Designing a minibinder against an anti-sigma factor antagonist

How can a small helical protein cover a surface that mixes oily side chains with polar and charged ones? This site, on an anti-sigma factor antagonist from Acidobacteriota, sets leucines and valines, which favor burial, beside serine, aspartate and lysine, which need water or a polar partner.

Target sequence: MKFDVLEKGDVTVIQLSGRITLGSGDVKLRDKLVEELEKGKKKIVLDLGEVSFMDSAGLGELVAAYTSAKRHGAQVKLSNLTKKIDDLLDITRLSSVFETYNSTDEAVKSFKG

Starting binder, 63 residues: QDLDNLTPKEMAEFMDALMAAFFNKDDGDDDDDEEYRELLRIFLRFLESPEGRRRFLRFLESL

A model of the two together, with the target as the first chain:
């Protein structure tokens, strides 16, 4: 799992690429998000456009990210989901947990600044 | 068959099977499609109740 972080105004965009699985060996999403939250970031977009696969541990990472953001008084929104990942969130009934947007720009604009 | 009585380990095994079937159900392979549909039906029945939804979210947070 690779992460790219960029700033669009006061919104922090974390771009994920690869497979969200237990066996990646890289920094976990929850650790990367906590790092940004501890810097005081409050408006987070997770861009999933380069994510093609998730196992149950990967779903756990998304839920953990959401929960951690809530504890820090921050908002996490998802953007750019592939059809497969969007369908995965639907069948697991997690689509109601997350605010999702078709594009990162739409997710960024959804924050009131 | 309800998922209400599964241990966390058994829930993880069920979810791994469901997700493997989900990602392997491609292009009309009847055997994979039938397994996926059966696992999904069991899972969605579990999520019909608020308690099932809360338990599933707690399971995911434990990973």
């Amino acid at each position: 799992m690779k992460f790219d972080v960029l700033e669009k105004g006061d919104v922090t965009v974390i771009q994920l690429s690869g497979r969200i699985t237990l066996g990646s060996g890289d920094v976990k999403l929850r650790d990367k998000l906590v790092e940004e939250l501890e810097k005081g970031k409050k408006k987070i977009v997770l861009d999933l456009g380069e994510v093609s696969f998730m196992d149950s541990a990967g779903l756990g990472e998304l839920v953990a990210a959401y929960t951690s953001a809530k504890r820090h008084g921050a908002q996490v929104k998802l953007s750019n989901l592939t059809k497969k990942i969007d369908d995965l969130l639907d069948i697991t009934r997690l689509s109601s947990v997350f605010e999702t947007y078709n594009s990162t720009d739409e997710a960024v604009k959804s924050f009131k600044g | 068959q309800d998922l209400d009585n599964l241990t966390p380990k058994e829930m993880a095994e069920f979810m791994d099977a469901l997700m493997a079937a989900f990602f392997n159900k491609d292009d009309g392979d009847d055997d994979d499609d039938e397994e996926y549909r059966e696992l999904l039906r069991i899972f969605l029945r579990f999520l019909e109740s608020p308690e099932g939804r809360r338990r599933f979210l707690r399971f995911l947070e434990s990973l």

No binder here has been made or tested; all structures and outcomes are computed. Each mutant is built on, and compared with, the best design so far, called the incumbent.

1. Problem: Does D16G tend to improve or spoil binding? Solution: It is predicted to spoil it badly. In the binder's first helix, D16 hydrogen-bonds to target S56; with glycine, the binder cannot be placed reliably. Losing that bond and loosening the helix may both contribute. D16 stays.

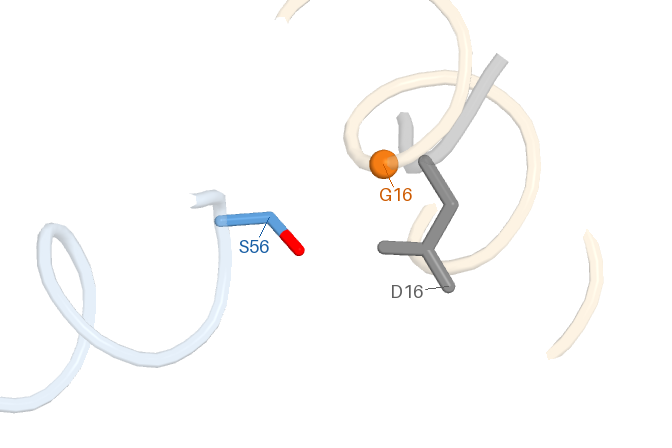
D16G beside target S56, with the old side chain in gray, the new in orange and target residues in blue. Each close-up shows one of several predicted models, with close polar atoms joined by dashes; the text goes by what most predictions agree on, which may be fewer bonds.

2. Problem: After M19I, does the binder bind more or less avidly? Solution: More avidly, by prediction. In the first helix, isoleucine keeps methionine's packing against target D55, S56 and L88 but gives up L59. Binder D16 gains a hydrogen bond to the backbone of target S56, while nearing the like-charged D55. A shorter, stiffer side chain may seat the helix better. This mutant becomes the incumbent.

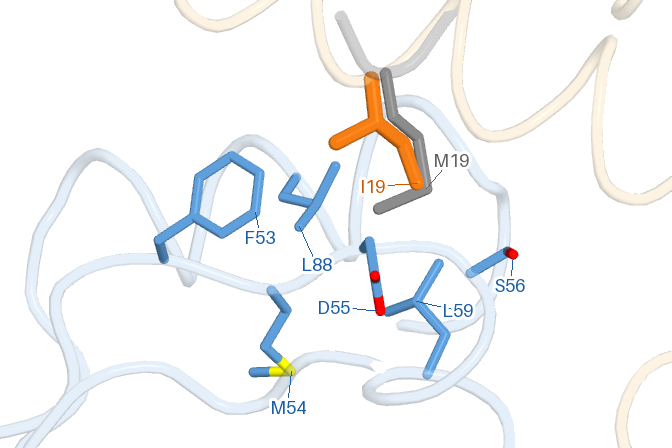
M19I among target D55, S56, L59 and L88.

3. Problem: If the binder carried F23W, would binding get stronger? Solution: No, predicted binding stays about the same. Either ring reaches from the first helix to target F53 and K84. Tryptophan trades target L88 for I85 and hydrogen-bonds to the M54 backbone, while binder D16 loses its bond to the target S56 backbone. Gains and losses seem to cancel, and F23 stays.

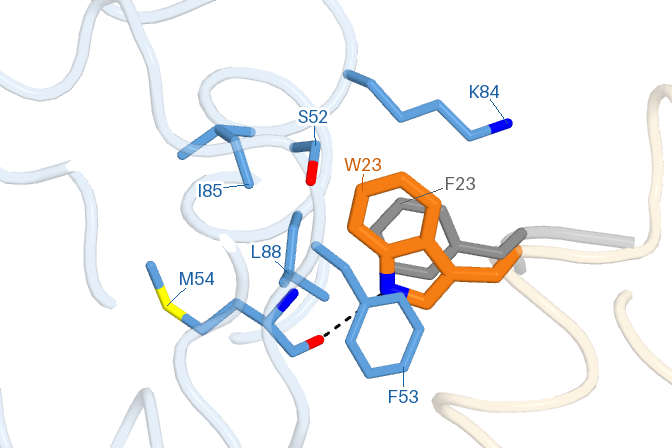
F23W with target F53, M54, K84, I85 and L88.

4. Problem: Does A12K impair binding? Solution: No, it improves predicted binding. Alanine and lysine alike only graze target S56 from the first helix, so the contacts do not explain the gain. The incumbent now carries A12K/M19I.

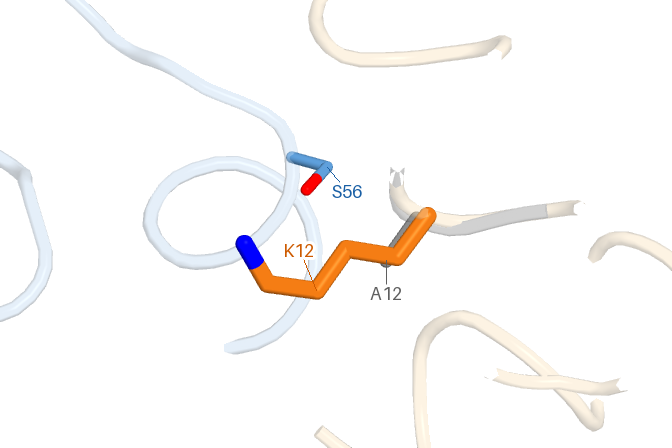
A12K near target S56.

5. Problem: Does M15A help or harm binding? Solution: It is predicted to harm it greatly. M15, in the first helix, brushes target S56 and T92. Alanine brushes only S56, and binder F56 loses its packing against target L94. Methionine may support the surrounding interface more than its light contacts suggest. The incumbent stands.

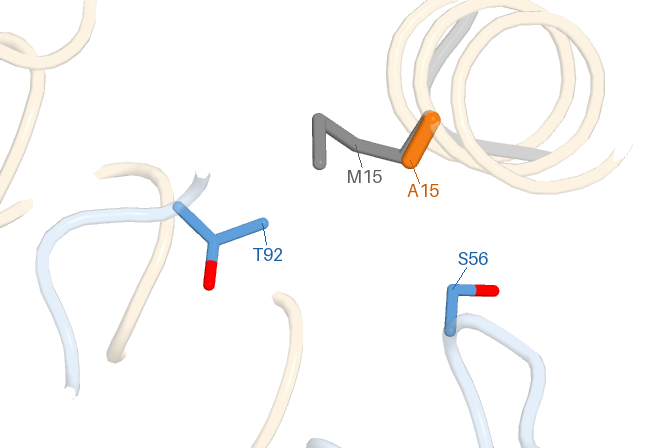
M15A with target S56 and T92.

6. Problem: After M15Y, is binding tighter or looser? Solution: Far looser, by prediction. Where methionine lightly meets target S56 and T92, tyrosine leaves no dependable model of the complex. Since alanine also fares badly, this position may need both length and flexibility. M15 stays.

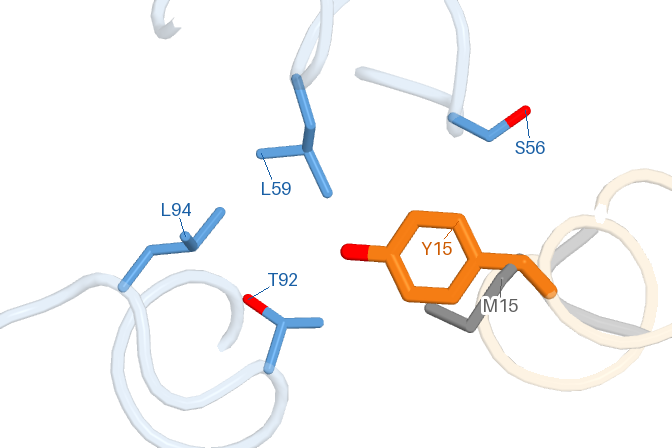
M15Y with target S56, L59, T92 and L94.

7. Problem: Would L60Y strengthen binding? Solution: No, modelled binding weakens sharply. From the third helix, L60 nestles against target L59, G60, V63 and L94; tyrosine keeps only L59 and L94. Binder L63 picks up target G60, but binder L44 and R53 lose target R93, and binder F56 loses target L94. The ring is probably too bulky, so it disturbs its neighbors. L60 stays.

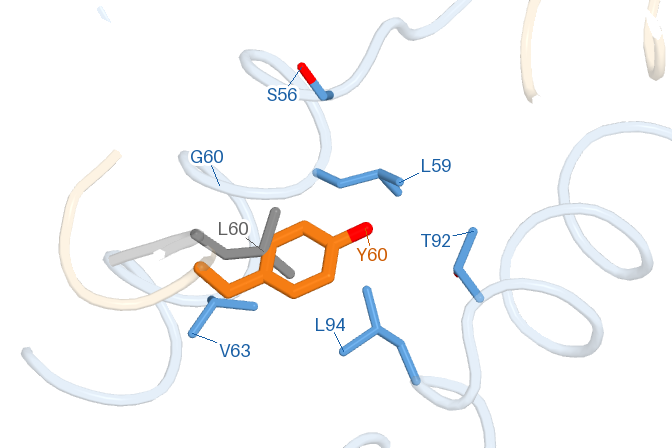
L60Y among target L59, G60, V63 and L94.

8. Problem: Does E34R impair binding? Solution: No, predicted binding is left about as it was. Neither side chain makes lasting contact with the target from this second-helix position, which may be why reversing the charge matters little. Binder F56 gains packing against target T92, but the incumbent stands.

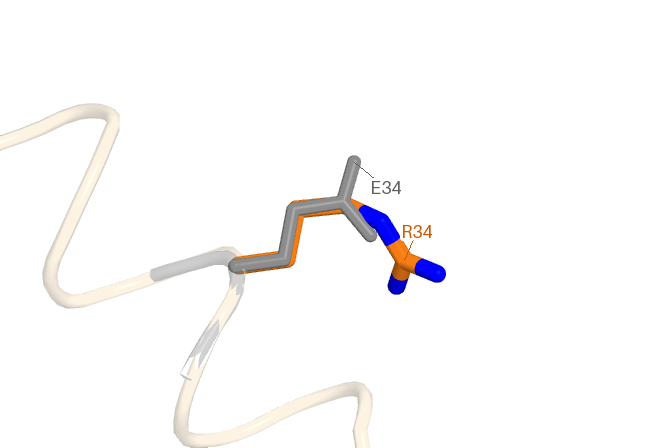
E34R, with no target residue close enough to draw.

9. Problem: Does F22V tend to improve or spoil binding? Solution: It is expected to spoil it. F22, in the first helix, lies across target K84, D87, L88 and I91, whereas valine offers only a backbone hydrogen bond to K84. Packing shifts elsewhere too, with gains at target F53, I91 and T92 and losses at L88 and R93. Valine seems too small for this patch, and F22 stays.

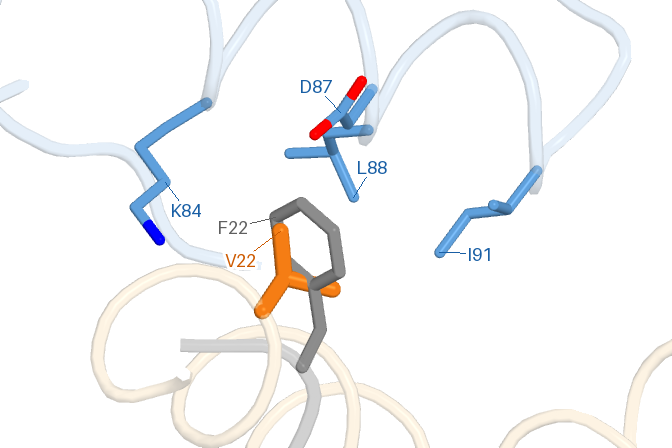
F22V with target K84, D87, L88 and I91.

10. Problem: After I19P, does the binder bind more or less avidly? Solution: Far less avidly, by prediction. I19 rests against target D55, S56 and L88, but the proline mutant finds no convincing bound arrangement. Proline lacks the backbone hydrogen that a helix uses for bonding and probably distorts the first helix. I19 stays.

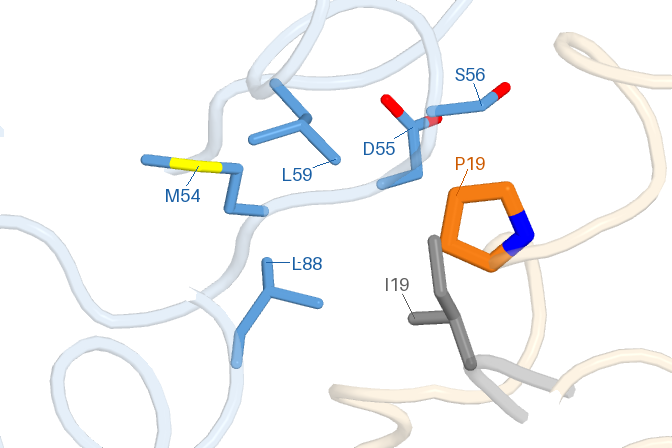
I19P with target D55, S56 and L88.

11. Problem: If the binder carried D16N, would binding get stronger? Solution: No, it is predicted to weaken. Asparagine keeps the hydrogen bonding to target S56 and its backbone, and removes a like charge near target D55. That looks favorable, so the contacts leave the loss unexplained. D16 stays.

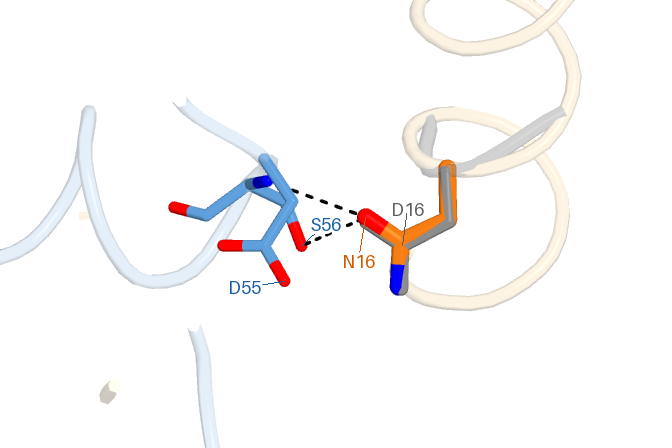
D16N beside target D55 and S56.

12. Problem: Does F56L impair binding? Solution: Yes, computed binding is impaired. F56, in the third helix, presses against target L94, while leucine merely skims target T92. Binder L57 gains target V63, and binder E61 gains target A64 and a salt bridge to R71, but these apparently cannot replace the ring. F56 stays.

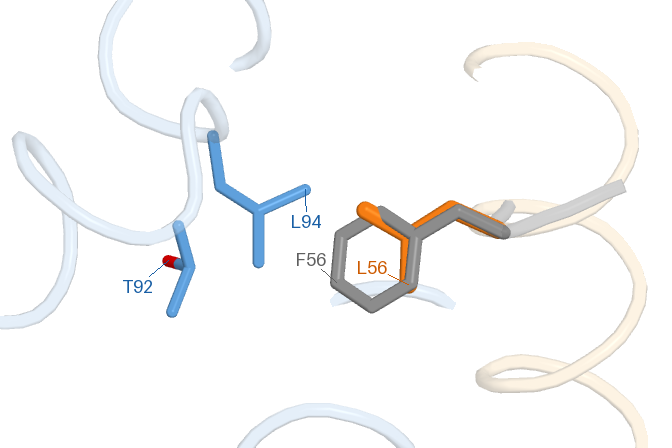
F56L with target T92 and L94.

13. Problem: Does I19V/L63V help or harm binding? Solution: It is predicted to harm it severely. Isoleucine's packing against target D55, S56 and L88 fades to glancing contact with M54, D55 and L88. At the binder's tail, residue 63 moves from target S56 to A57. Looser packing at position 19 is a plausible cause, but neither change is tried alone. Neither is kept.

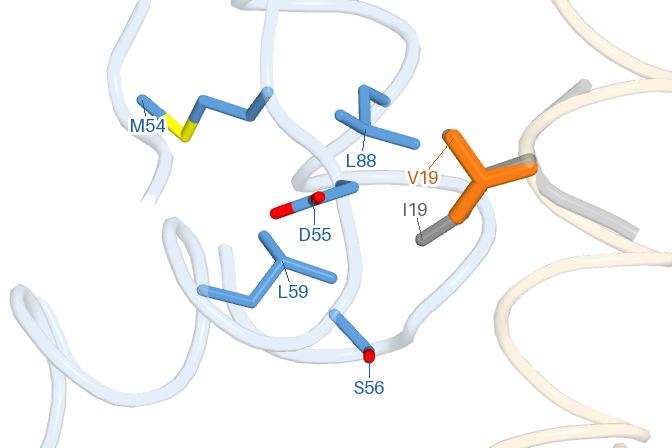
I19V with target M54, D55, S56 and L88.

14. Problem: After N24R/L57W, is binding tighter or looser? Solution: Tighter, by prediction. In the third helix, L57 only grazes target V63 and L94, whereas tryptophan spreads over V63, Y66, L94 and V97. Binder F56 shifts from target L94 to T92, and binder L44 and R53 release target R93. Residue 24, in the first helix, has no persistent target contact in either form. Broader nonpolar burial could explain the gain, though the two changes cannot be separated. Both join the incumbent.

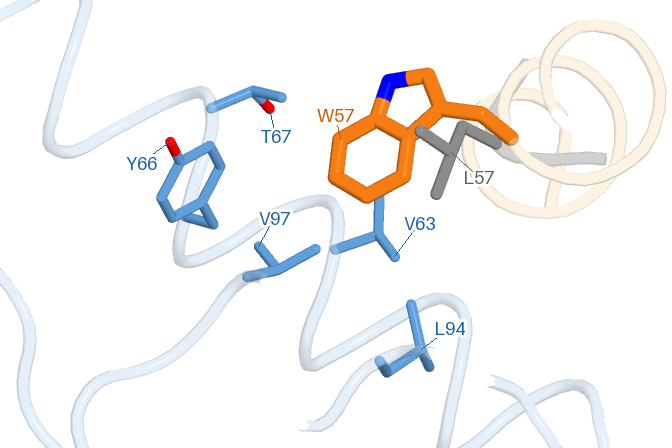
L57W with target V63, Y66, L94 and V97.

15. Problem: Would F22Y/D26E strengthen binding? Solution: No, modelled binding weakens. Tyrosine keeps target K84 and I91 and hydrogen-bonds to the K84 backbone, but loses D87 and L88; binder F23 also loses target L88. In the binder's loop, E26 rests against target K84 without the salt bridge that D26 makes, and binder D27 takes up that bridge. Uncovering target L88 may be the cost, though either change could be responsible. The incumbent stands.

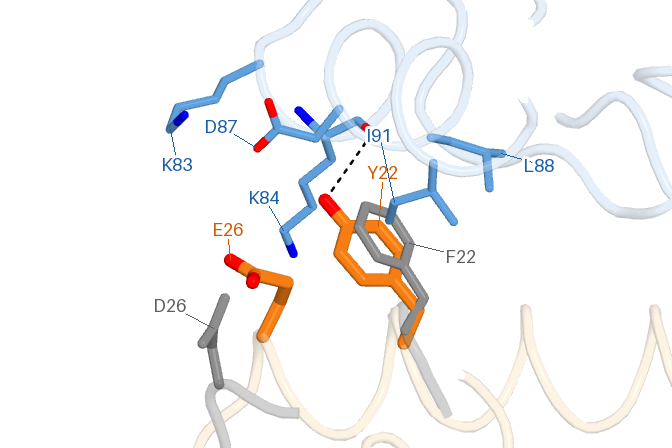
F22Y/D26E with target K84, D87, L88 and I91.

16. Problem: Does F23M impair binding? Solution: Yes, predicted binding is greatly impaired. Methionine keeps target F53 and K84 but loses L88. Tryptophan also loses L88, yet adds other contacts and holds level, so a broad aromatic face may be what matters. F23 stays.

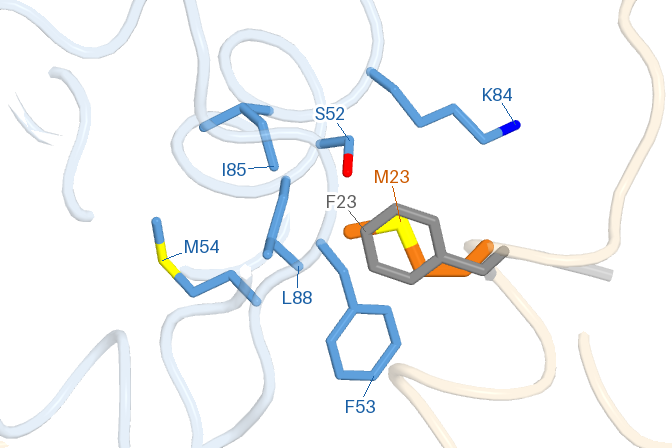
F23M with target F53, K84 and L88.

The best design overall is mutant 14, which carries A12K/M19I/N24R/L57W. It has a confidently modelled interface and is predicted to bind far better than the starting binder.

Final sequence: QDLDNLTPKEMKEFMDALIAAFFRKDDGDDDDDEEYRELLRIFLRFLESPEGRRRFWRFLESL

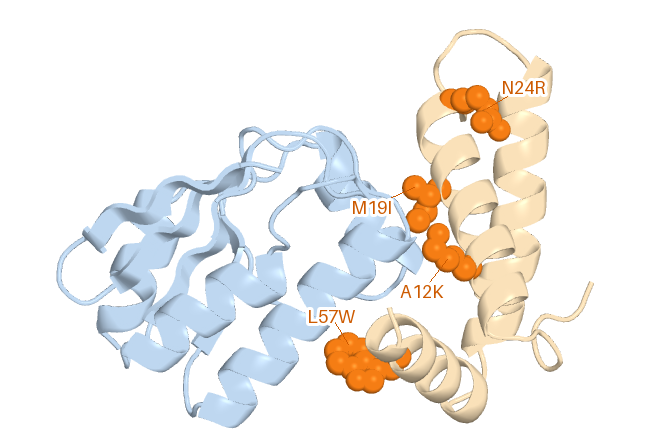
The final complex, with the target in pale blue, the binder in pale orange and the side chains that differ from the start as orange spheres.

What does this target want from a binder? Along the first helix, the predictions favor aspartate at 16 to hydrogen-bond with target S56, isoleucine at 19 against target D55, S56 and L88, and methionine at 15 despite its light contacts. They favor phenylalanine at 22 over target K84, D87, L88 and I91, and an aromatic ring at 23 against target F53 and K84. Lysine at 12 helps for reasons that remain unclear.

Along the third helix, they favor phenylalanine at 56 and leucine at 60. Tryptophan at 57, tried only alongside arginine at 24, covers the patch formed by target V63, Y66, L94 and V97.

The predictions argue against glycine or asparagine at 16, proline at 19, smaller side chains at 15, 22, 23 and 56, and tyrosine at 15 or 60, as well as the pairs I19V/L63V and F22Y/D26E. Overall, they favor nonpolar side chains sized to each patch, with a polar anchor at target S56.